Edits to a helical minibinder directed at PTS sugar transporter subunit IIA from Leptotrichiaceae

Target sequence: MKKITDYLKVETVNLNLEAKDKKAVLKELFEQLQNSSEITDKSKCYEDLLEREKLGSTGIGEGFAIPHAKSDFVKELIMTVGISKNPIEYDAVDGKPVNIFFMFLSPNELSQEYLILLAKISRFIREPNFKSELLSAKSKEEIAEILLSKEED

Starting binder sequence: QDDELLREAIELFRELAEDAMRAIERGEENAEQNFFEFLLVAREFLEYFREEKERRDDDDDDDDDAEDAFREFLELMREVFEALQ

Structure prediction before any mutation:
Amino acid sequence: MKKITDYLKVETVNLNLEAKDKKAVLKELFEQLQNSSEITDKSKCYEDLLEREKLGSTGIGEGFAIPHAKSDFVKELIMTVGISKNPIEYDAVDGKPVNIFFMFLSPNELSQEYLILLAKISRFIREPNFKSELLSAKSKEEIAEILLSKEED
Amino acid sequence: QDDELLREAIELFRELAEDAMRAIERGEENAEQNFFEFLLVAREFLEYFREEKERRDDDDDDDDDAEDAFREFLELMREVFEALQ
């Protein structure tokens, strides 16, 4: 089985998101990934992300959001992480702002891997120290190490 | 193999469902968050199974693992909603 970190574009991880609202943060996160060789049409892939978010907020509470989409305009399952020092209003289910974002994009052909990734991230978010570990990370490589550690548990 | 991936996916979904049911039954303060996480993931599973039915060839309809996973998915959905009453 591939690990979560096999999908993470570590070089794209952003520990200092600048966006101030939901639309701005989705754009900022997508821009982290948009130059990846896996994305075949930036504007159409971005529209697929926005359309998925319209169906229901991906702000799942406790300061986390997991924006995600399937798209014909990405060739492989890829993920990035964004962290904001300032809370962002994201219409999360608990009414609280969001600091930590996992964004992932998948071709329709990798549906099983997509389900596994989504479920694993949701599980990690429920763990009591996960948020504080991520907020304390000082480098993109530390984000990857934290995710790897949680998957090995 | 594809059967192994689907099995792993449904096992993870079962964990989400059980956590949601437990939080609901105990009245835990995170029950709403756990339920919403379950629904978000459940939506993607439902779309996966719908796409699998559209893709399946009548000649290749002996995939018992996919049918078993779908039945388990439906049962888990029923159990979570039953916990809500």
């Amino acid at each position: 089985m591939k690990k979560i970190t096999d999908y993470l574009k570590v070089e794209t991880v952003n520990l200092n998101l600048e966006a101030k609202d939901k639309k701005a943060v989705l754009k900022e996160l997508f821009e982290q990934l948009q130059n990846s060789s896996e994305i075949t049409d930036k504007s159409k892939c971005y529209e697929d992300l926005l359309e998925r978010e319209k169906l229901g907020s991906t702000g799942i509470g406790e300061g986390f959001a997991i924006p995600h989409a399937k798209s014909d305009f990405v060739k492989e399952l890829i993920m990035t992480v964004g962290i904001s020092k300032n809370p962002i209003e994201y219409d999360a289910v608990d009414g609280k702002p969001v600091n930590i974002f996992f964004m992932f994009l998948s071709p329709n052909e990798l549906s099983q891997e997509y389900l596994i990734l989504l479920a694993k991230i949701s599980r990690f978010i429920r763990e009591p120290n996960f948020k504080s570990e991520l907020l304390s990370a000082k480098s993109k490589e530390e984000i990857a190490e934290i995710l790897l550690s949680k998957e090995e548990d | 193999q594809d059967d192994e991936l689907l099995r792993e996916a449904i096992e993870l979904f079962r964990e989400l469902a059980e956590d949601a049911m437990r939080a609901i039954e105990r009245g835990e303060e995170n029950a709403e968050q756990n339920f919403f996480e379950f629904l978000l993931v459940a939506r993607e599973f439902l779309e996966y199974f719908r796409e699998e039915k559209e893709r399946r060839d009548d000649d290749d309809d002996d995939d018992d693992d996919a049918e078993d996973a779908f039945r388990e998915f439906l049962e888990l959905m029923r159990e979570v909603f039953e916990a809500l009453q």

The site combines the target's helical stretch from S111 to R126 with loop residues such as T58, I60 and V93, bordered by R52, H68 and K70. The binder faces it with helices 1 and 2. All structures and changes in binding described here are computed predictions, unconfirmed by measurement. Each step is made on, and compared with, the best design so far, called the reference. Edited positions always belong to the binder.

Step 1 applies D2→R and N34→K to the starting design. D2 in helix 1 only grazes target Q112, and N34 in helix 2 only grazes target R126. The pair is predicted to disfavor binding and is dropped. R2 packs against Q112, while K34 packs against R126 and makes a backbone hydrogen bond with it. Placing a lysine beside an arginine may cost more than these contacts return.

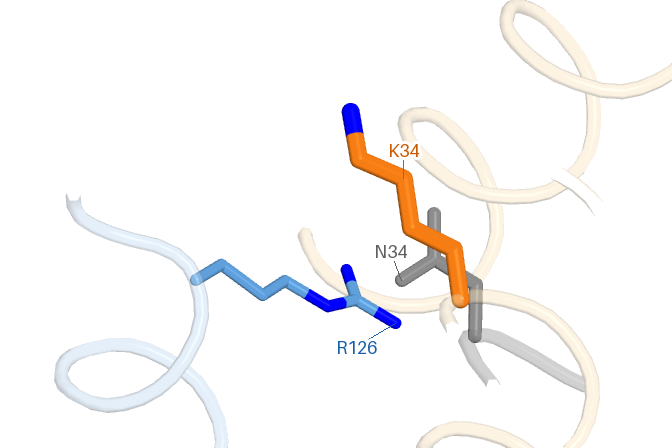
N34→K beside target R126, with the old side chain in gray, the new one in orange and target residues in blue. In every panel, a dashed line is a polar contact in that particular model; the text counts only contacts that most of the models share.

Step 2 combines D2→S with Q33→F. D2 brushes target Q112, and Q33 in helix 2 rests on target G61 and E62. The variant is predicted to bind better and becomes the reference. S2 hydrogen-bonds to Q112, and F33 adds target I60 and I125 to the glutamine's contacts. Covering these nonpolar side chains with a ring is a plausible source of the gain, although the serine may contribute.

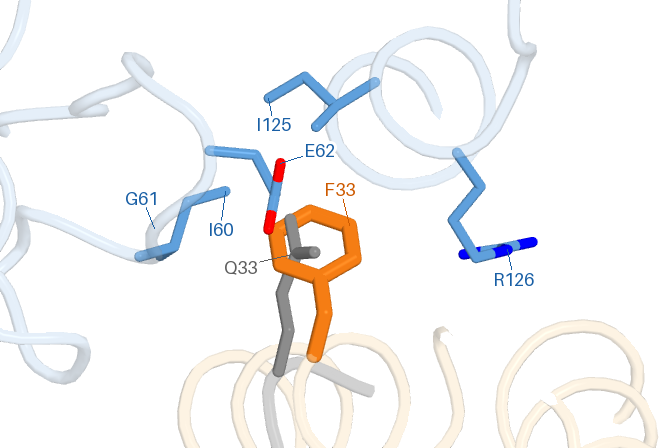
Q33→F with target I60, G61, E62, I125 and R126.

Step 3 introduces F33→N and F45→K in helix 2. F33 covers target I60, G61, E62 and I125, and F45 lies against target L115. The change is predicted to be strongly destabilizing for binding and is discarded. The variant cannot be placed reliably on the target, so its contacts are unknown. Exchanging both rings for polar groups presumably removes too much hydrophobic surface.

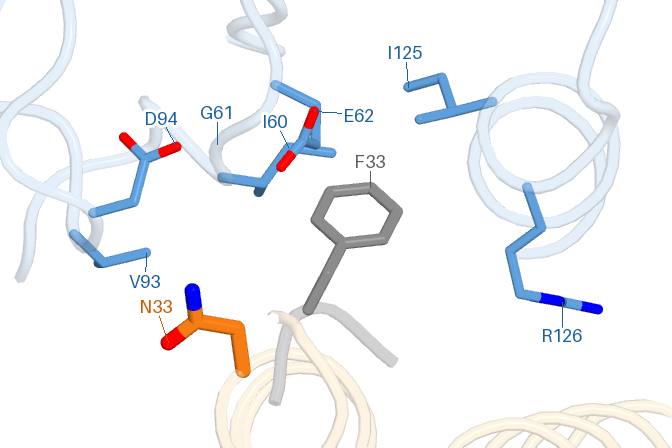
F33→N, laid onto the reference pose, with target I60, G61, E62 and I125.

Step 4 makes L6→G and E44→T. L6 in helix 1 scarcely reaches target Q112, whereas E44 in helix 2 forms a salt bridge with target R52, hydrogen-bonds to H68 and packs against H68 and L118. Together the edits strongly disfavor predicted binding, and neither is kept. G6 remains marginal, and T44 lies against target Y114, L115 and L118 without either polar link. Their loss is a likely cause, though glycine may also loosen helix 1.

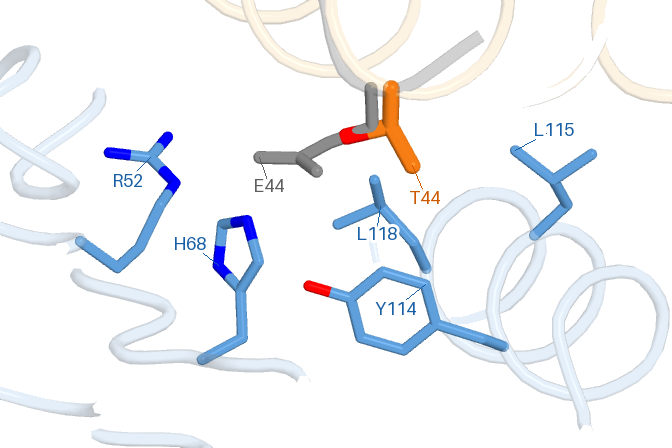
E44→T with target R52, H68, Y114, L115 and L118.

Step 5 pairs F45→Y with Y48→T in helix 2. F45 contacts target L115, while Y48 spans target S111, Q112 and L115 and hydrogen-bonds to Q112. The modelled interface binds worse, leaving the reference unchanged. Y45 still meets L115. T48 keeps L115 and hydrogen-bonds to target K70, but gives up S111 and Q112. The small threonine probably cannot replace the ring's coverage.

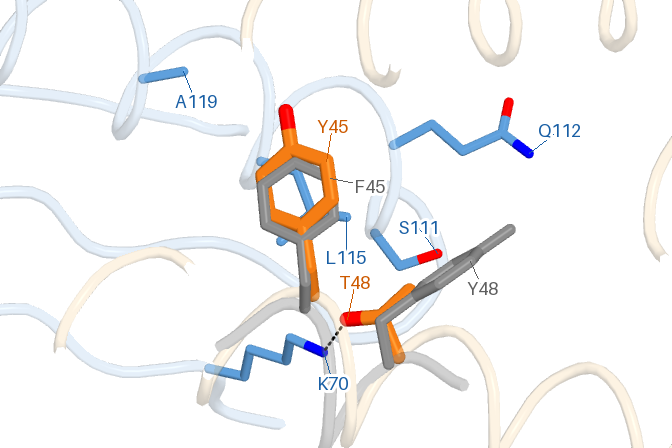
Y48→T and F45→Y with target K70, S111, Q112 and L115.

Step 6 introduces F33→Y and R43→F. F33 sits on the patch around target I60 and I125, and R43 in helix 2 touches target L55 close to the like-charged R52. The predicted effect on binding is destabilizing, and the pair is set aside. F43 packs against R52 and L55, removing the charge conflict, but Y33 leaves the patch for target D94. Its hydroxyl may be poorly accommodated among nonpolar groups, although the effect of F43 cannot be separated out.

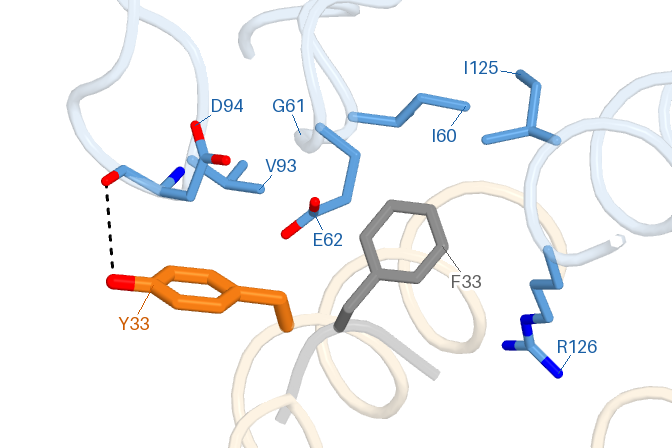
F33→Y with target I60, G61, E62, D94 and I125.

Step 7 makes V41→I and Y48→W in helix 2. V41 touches target L118, and Y48 lies over target S111, Q112 and L115, hydrogen-bonded to Q112. These edits are predicted to disfavor binding strongly and are not retained. I41 additionally reaches target S122, and W48 keeps the tyrosine's packing partners while moving its hydrogen bond to S111. Binder L40 loses target L118, which hints at crowding, but the contacts do not explain so large a change.

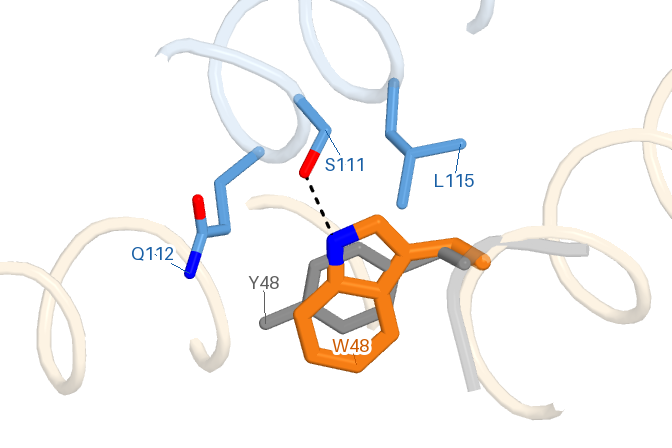
Y48→W with target S111, Q112 and L115.

Step 8 combines E15→Q with E44→D. E15 in helix 1 forms a salt bridge with target R123, and E44 engages target R52, H68 and L118. The variant is predicted to bind much worse and is dropped. Q15 has no stable partner. D44 preserves the salt bridge and the H68 hydrogen bond and adds one to target Y114, but no longer packs against H68, and binder L40 loses target L118. Both the missing charge at 15 and the shorter reach at 44 may matter.

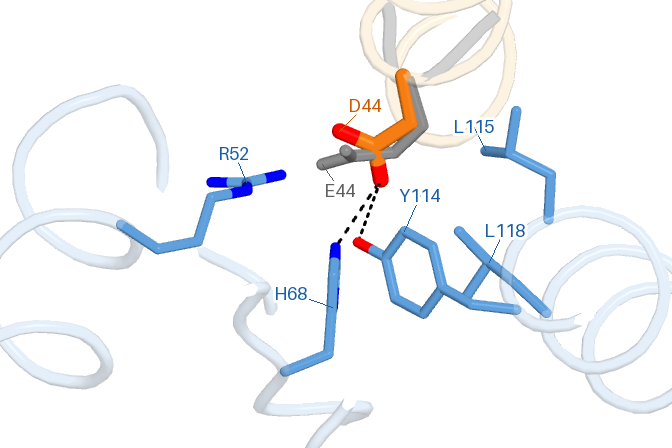
E44→D with target R52, H68, Y114, L115 and L118.

Step 9 applies L16→F and F45→Q. L16 in helix 1 rests against target R126, and F45 against target L115. The computed verdict is strongly destabilizing for binding, so the reference stands. No dependable bound arrangement emerges. As in step 3, a polar residue replaces the ring at 45, suggesting that L115 needs a hydrophobic partner, though added bulk at 16 could also interfere.

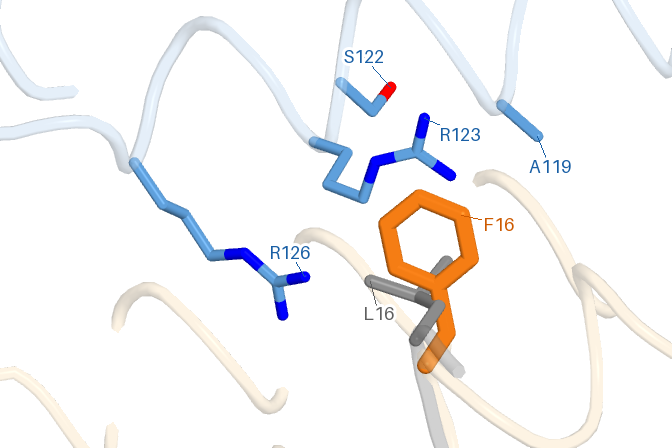
L16→F with target A119, S122, R123 and R126.

Step 10 makes L6→K and E44→S. L6 is at the fringe of target Q112, and E44 holds its polar links to target R52 and H68. The pair is expected to disfavor binding strongly and is discarded. K6 stays peripheral, while S44 merely skims target H68, Y114, L115 and L118. Threonine, aspartate and serine at 44 all accompany large predicted losses, which suggests that glutamate's length and charge are needed together, although each comes with another edit.

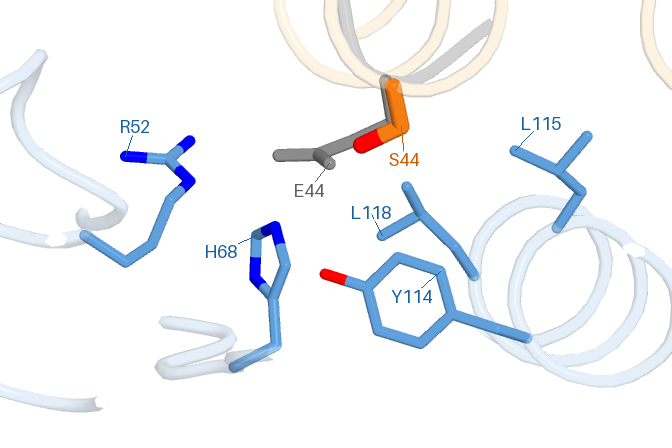
E44→S with target R52, H68, Y114, L115 and L118.

Step 11 introduces E8→T and L12→K in helix 1. E8 packs against target M1 and I116 and forms a salt bridge with K120, while L12 covers target I116, A119 and K120. The modelled interface binds much worse, and neither edit is carried forward. T8 keeps the packing without the salt bridge, and K12 touches only K120. That target lysine thus exchanges an acidic neighbor for a basic one, which, with the lost leucine packing, probably explains the result.

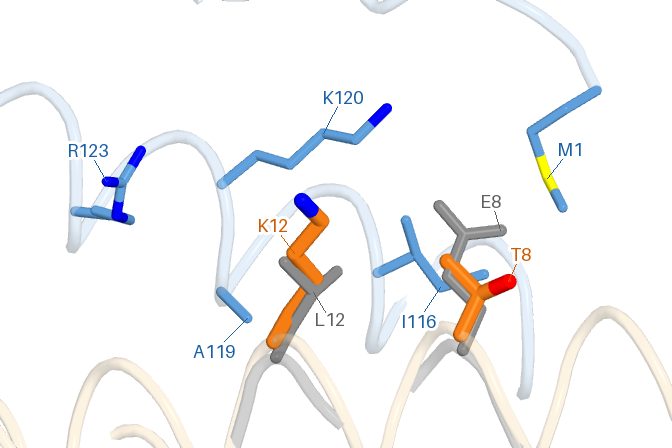
E8→T and L12→K with target M1, I116, A119 and K120.

Step 12 pairs L5→F with F33→D. L5 in helix 1 contacts target Q112, E113 and I116, and F33 occupies the patch around target I60 and I125. The change is predicted to be strongly destabilizing for binding and is not kept. F5 adds target M1, but D33 leaves the patch and lies near the acidic target residues E62 and D94. Charge repulsion probably compounds the loss of hydrophobic contact.

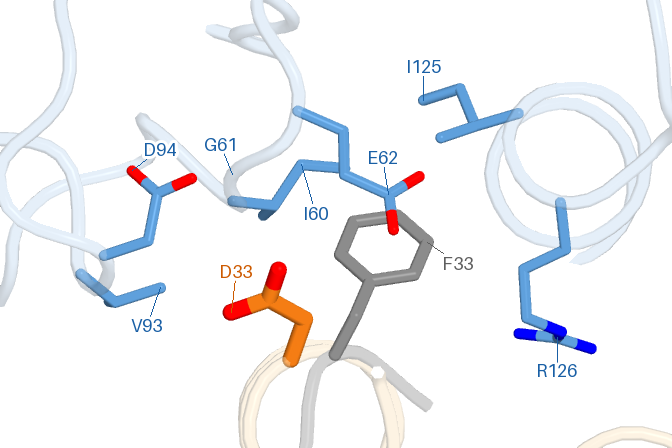
F33→D with target I60, E62, D94 and I125.

Step 13 combines E8→P with L40→V. E8 engages target M1, I116 and K120, and L40 in helix 2 nestles among target T58, I60, I66 and L118. The edits strongly disfavor predicted binding, and the reference stays. P8 retains only M1, and V40 only I60. Valine appears too short for this recess, while proline forfeits the salt bridge and may distort helix 1.

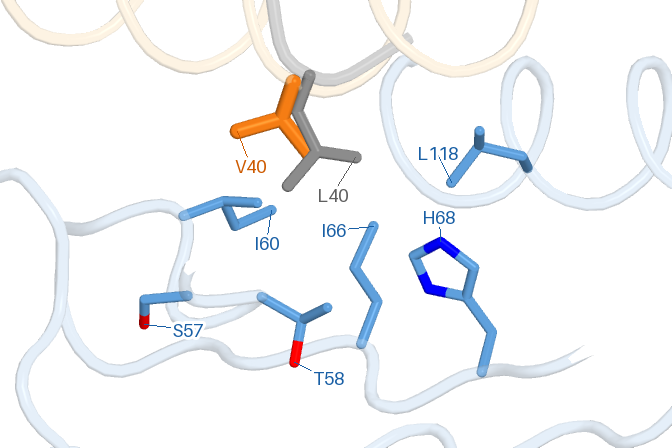
L40→V with target T58, I60, I66, H68 and L118.

Step 14 makes E37→I and F45→Y. E37 in helix 2 packs against target S122 and R126 and forms a salt bridge with the latter, and F45 meets target L115. The variant is predicted to bind better and becomes the reference. I37 gives up the salt bridge but keeps both packing partners and adds target I60, while Y45 stays on L115. Hydrophobic contact beside binder F33 may outweigh the ion pair. F45→Y also appears in step 5 with the opposite outcome, but no variant isolates its contribution.

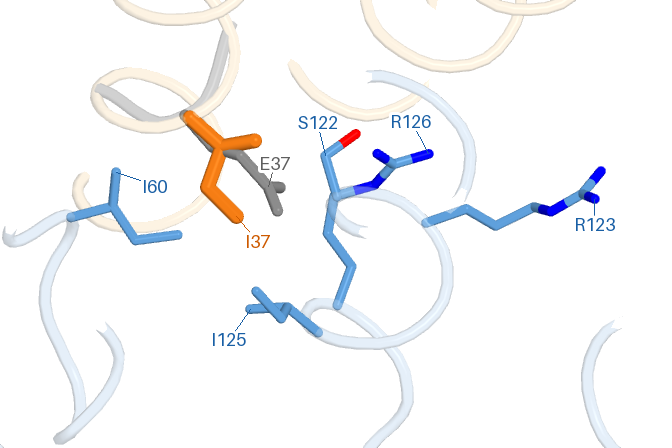
E37→I with target I60, S122, R123, I125 and R126.

Step 15 applies F36→N and R55→K in helix 2. F36 lies against target V93 and D94, and binder R55 has no persistent contact with the target. The predicted effect on binding is about neutral, and the reference is retained. N36 still touches V93, and K55 remains unengaged. The ring at 36 seems to contribute little, despite its contacts.

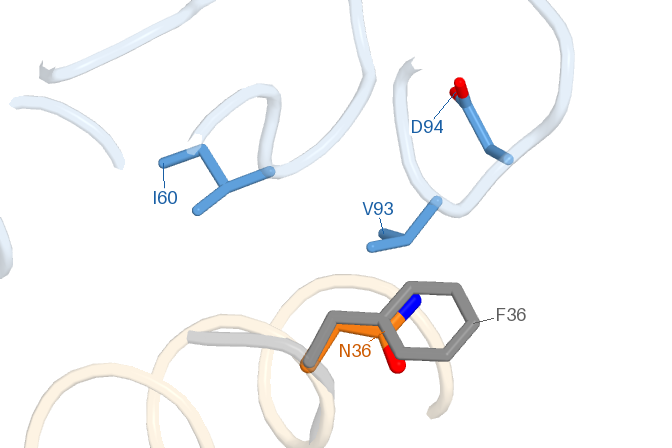
F36→N with target I60, V93 and D94.

Step 16 introduces E15→D and L84→A. E15 pairs with target R123, and L84 in helix 3 makes no lasting target contact. The edits are predicted to disfavor binding strongly and are dropped. D15 keeps the salt bridge and A84 stays off the interface, so the contacts offer little explanation. Aspartate's weaker helix preference, or lost packing within the binder at 84, might be responsible.

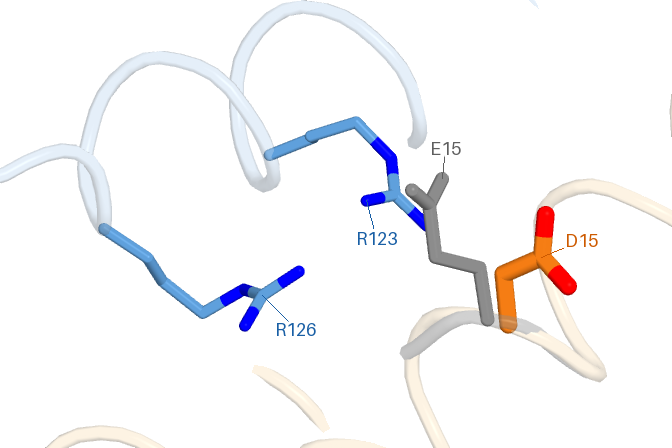
E15→D with target R123 and R126.

The best design overall is that of step 14, which carries D2→S, Q33→F, E37→I and F45→Y. It has a confidently modelled interface and is predicted to bind better than the starting design.

Final binder sequence: QSDELLREAIELFRELAEDAMRAIERGEENAEFNFFIFLLVAREYLEYFREEKERRDDDDDDDDDAEDAFREFLELMREVFEALQ

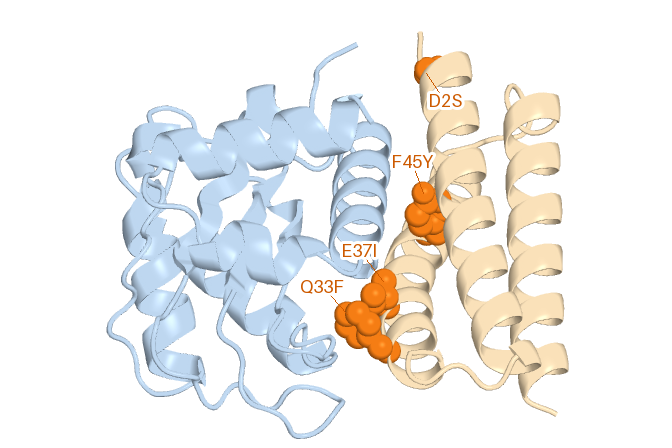
The final complex, with the target in pale blue, the binder in pale orange and side chains that differ from the start as orange spheres.

Because the edits come in pairs, preferences at single positions remain inferences. The predictions favor a hydrophobic center on binder helix 2: phenylalanine at 33 and isoleucine at 37 around target I60, leucine at 40 reaching target I66 and L118, and phenylalanine or tyrosine at 45 on target L115. They also favor tyrosine at 48 over target S111 and Q112, and leucine at 12 over target I116 and A119. Around this center, glutamates at 8, 15 and 44 suit target K120, R123 and R52, respectively, with E44 also bonding to target H68. Position 36 appears tolerant. The predictions argue against polar replacements at 33, lysine or glutamine at 45, shorter side chains at 40 and 44, added bulk at 41 and 48 together, and new like charges beside target K120, R126, E62 or D94.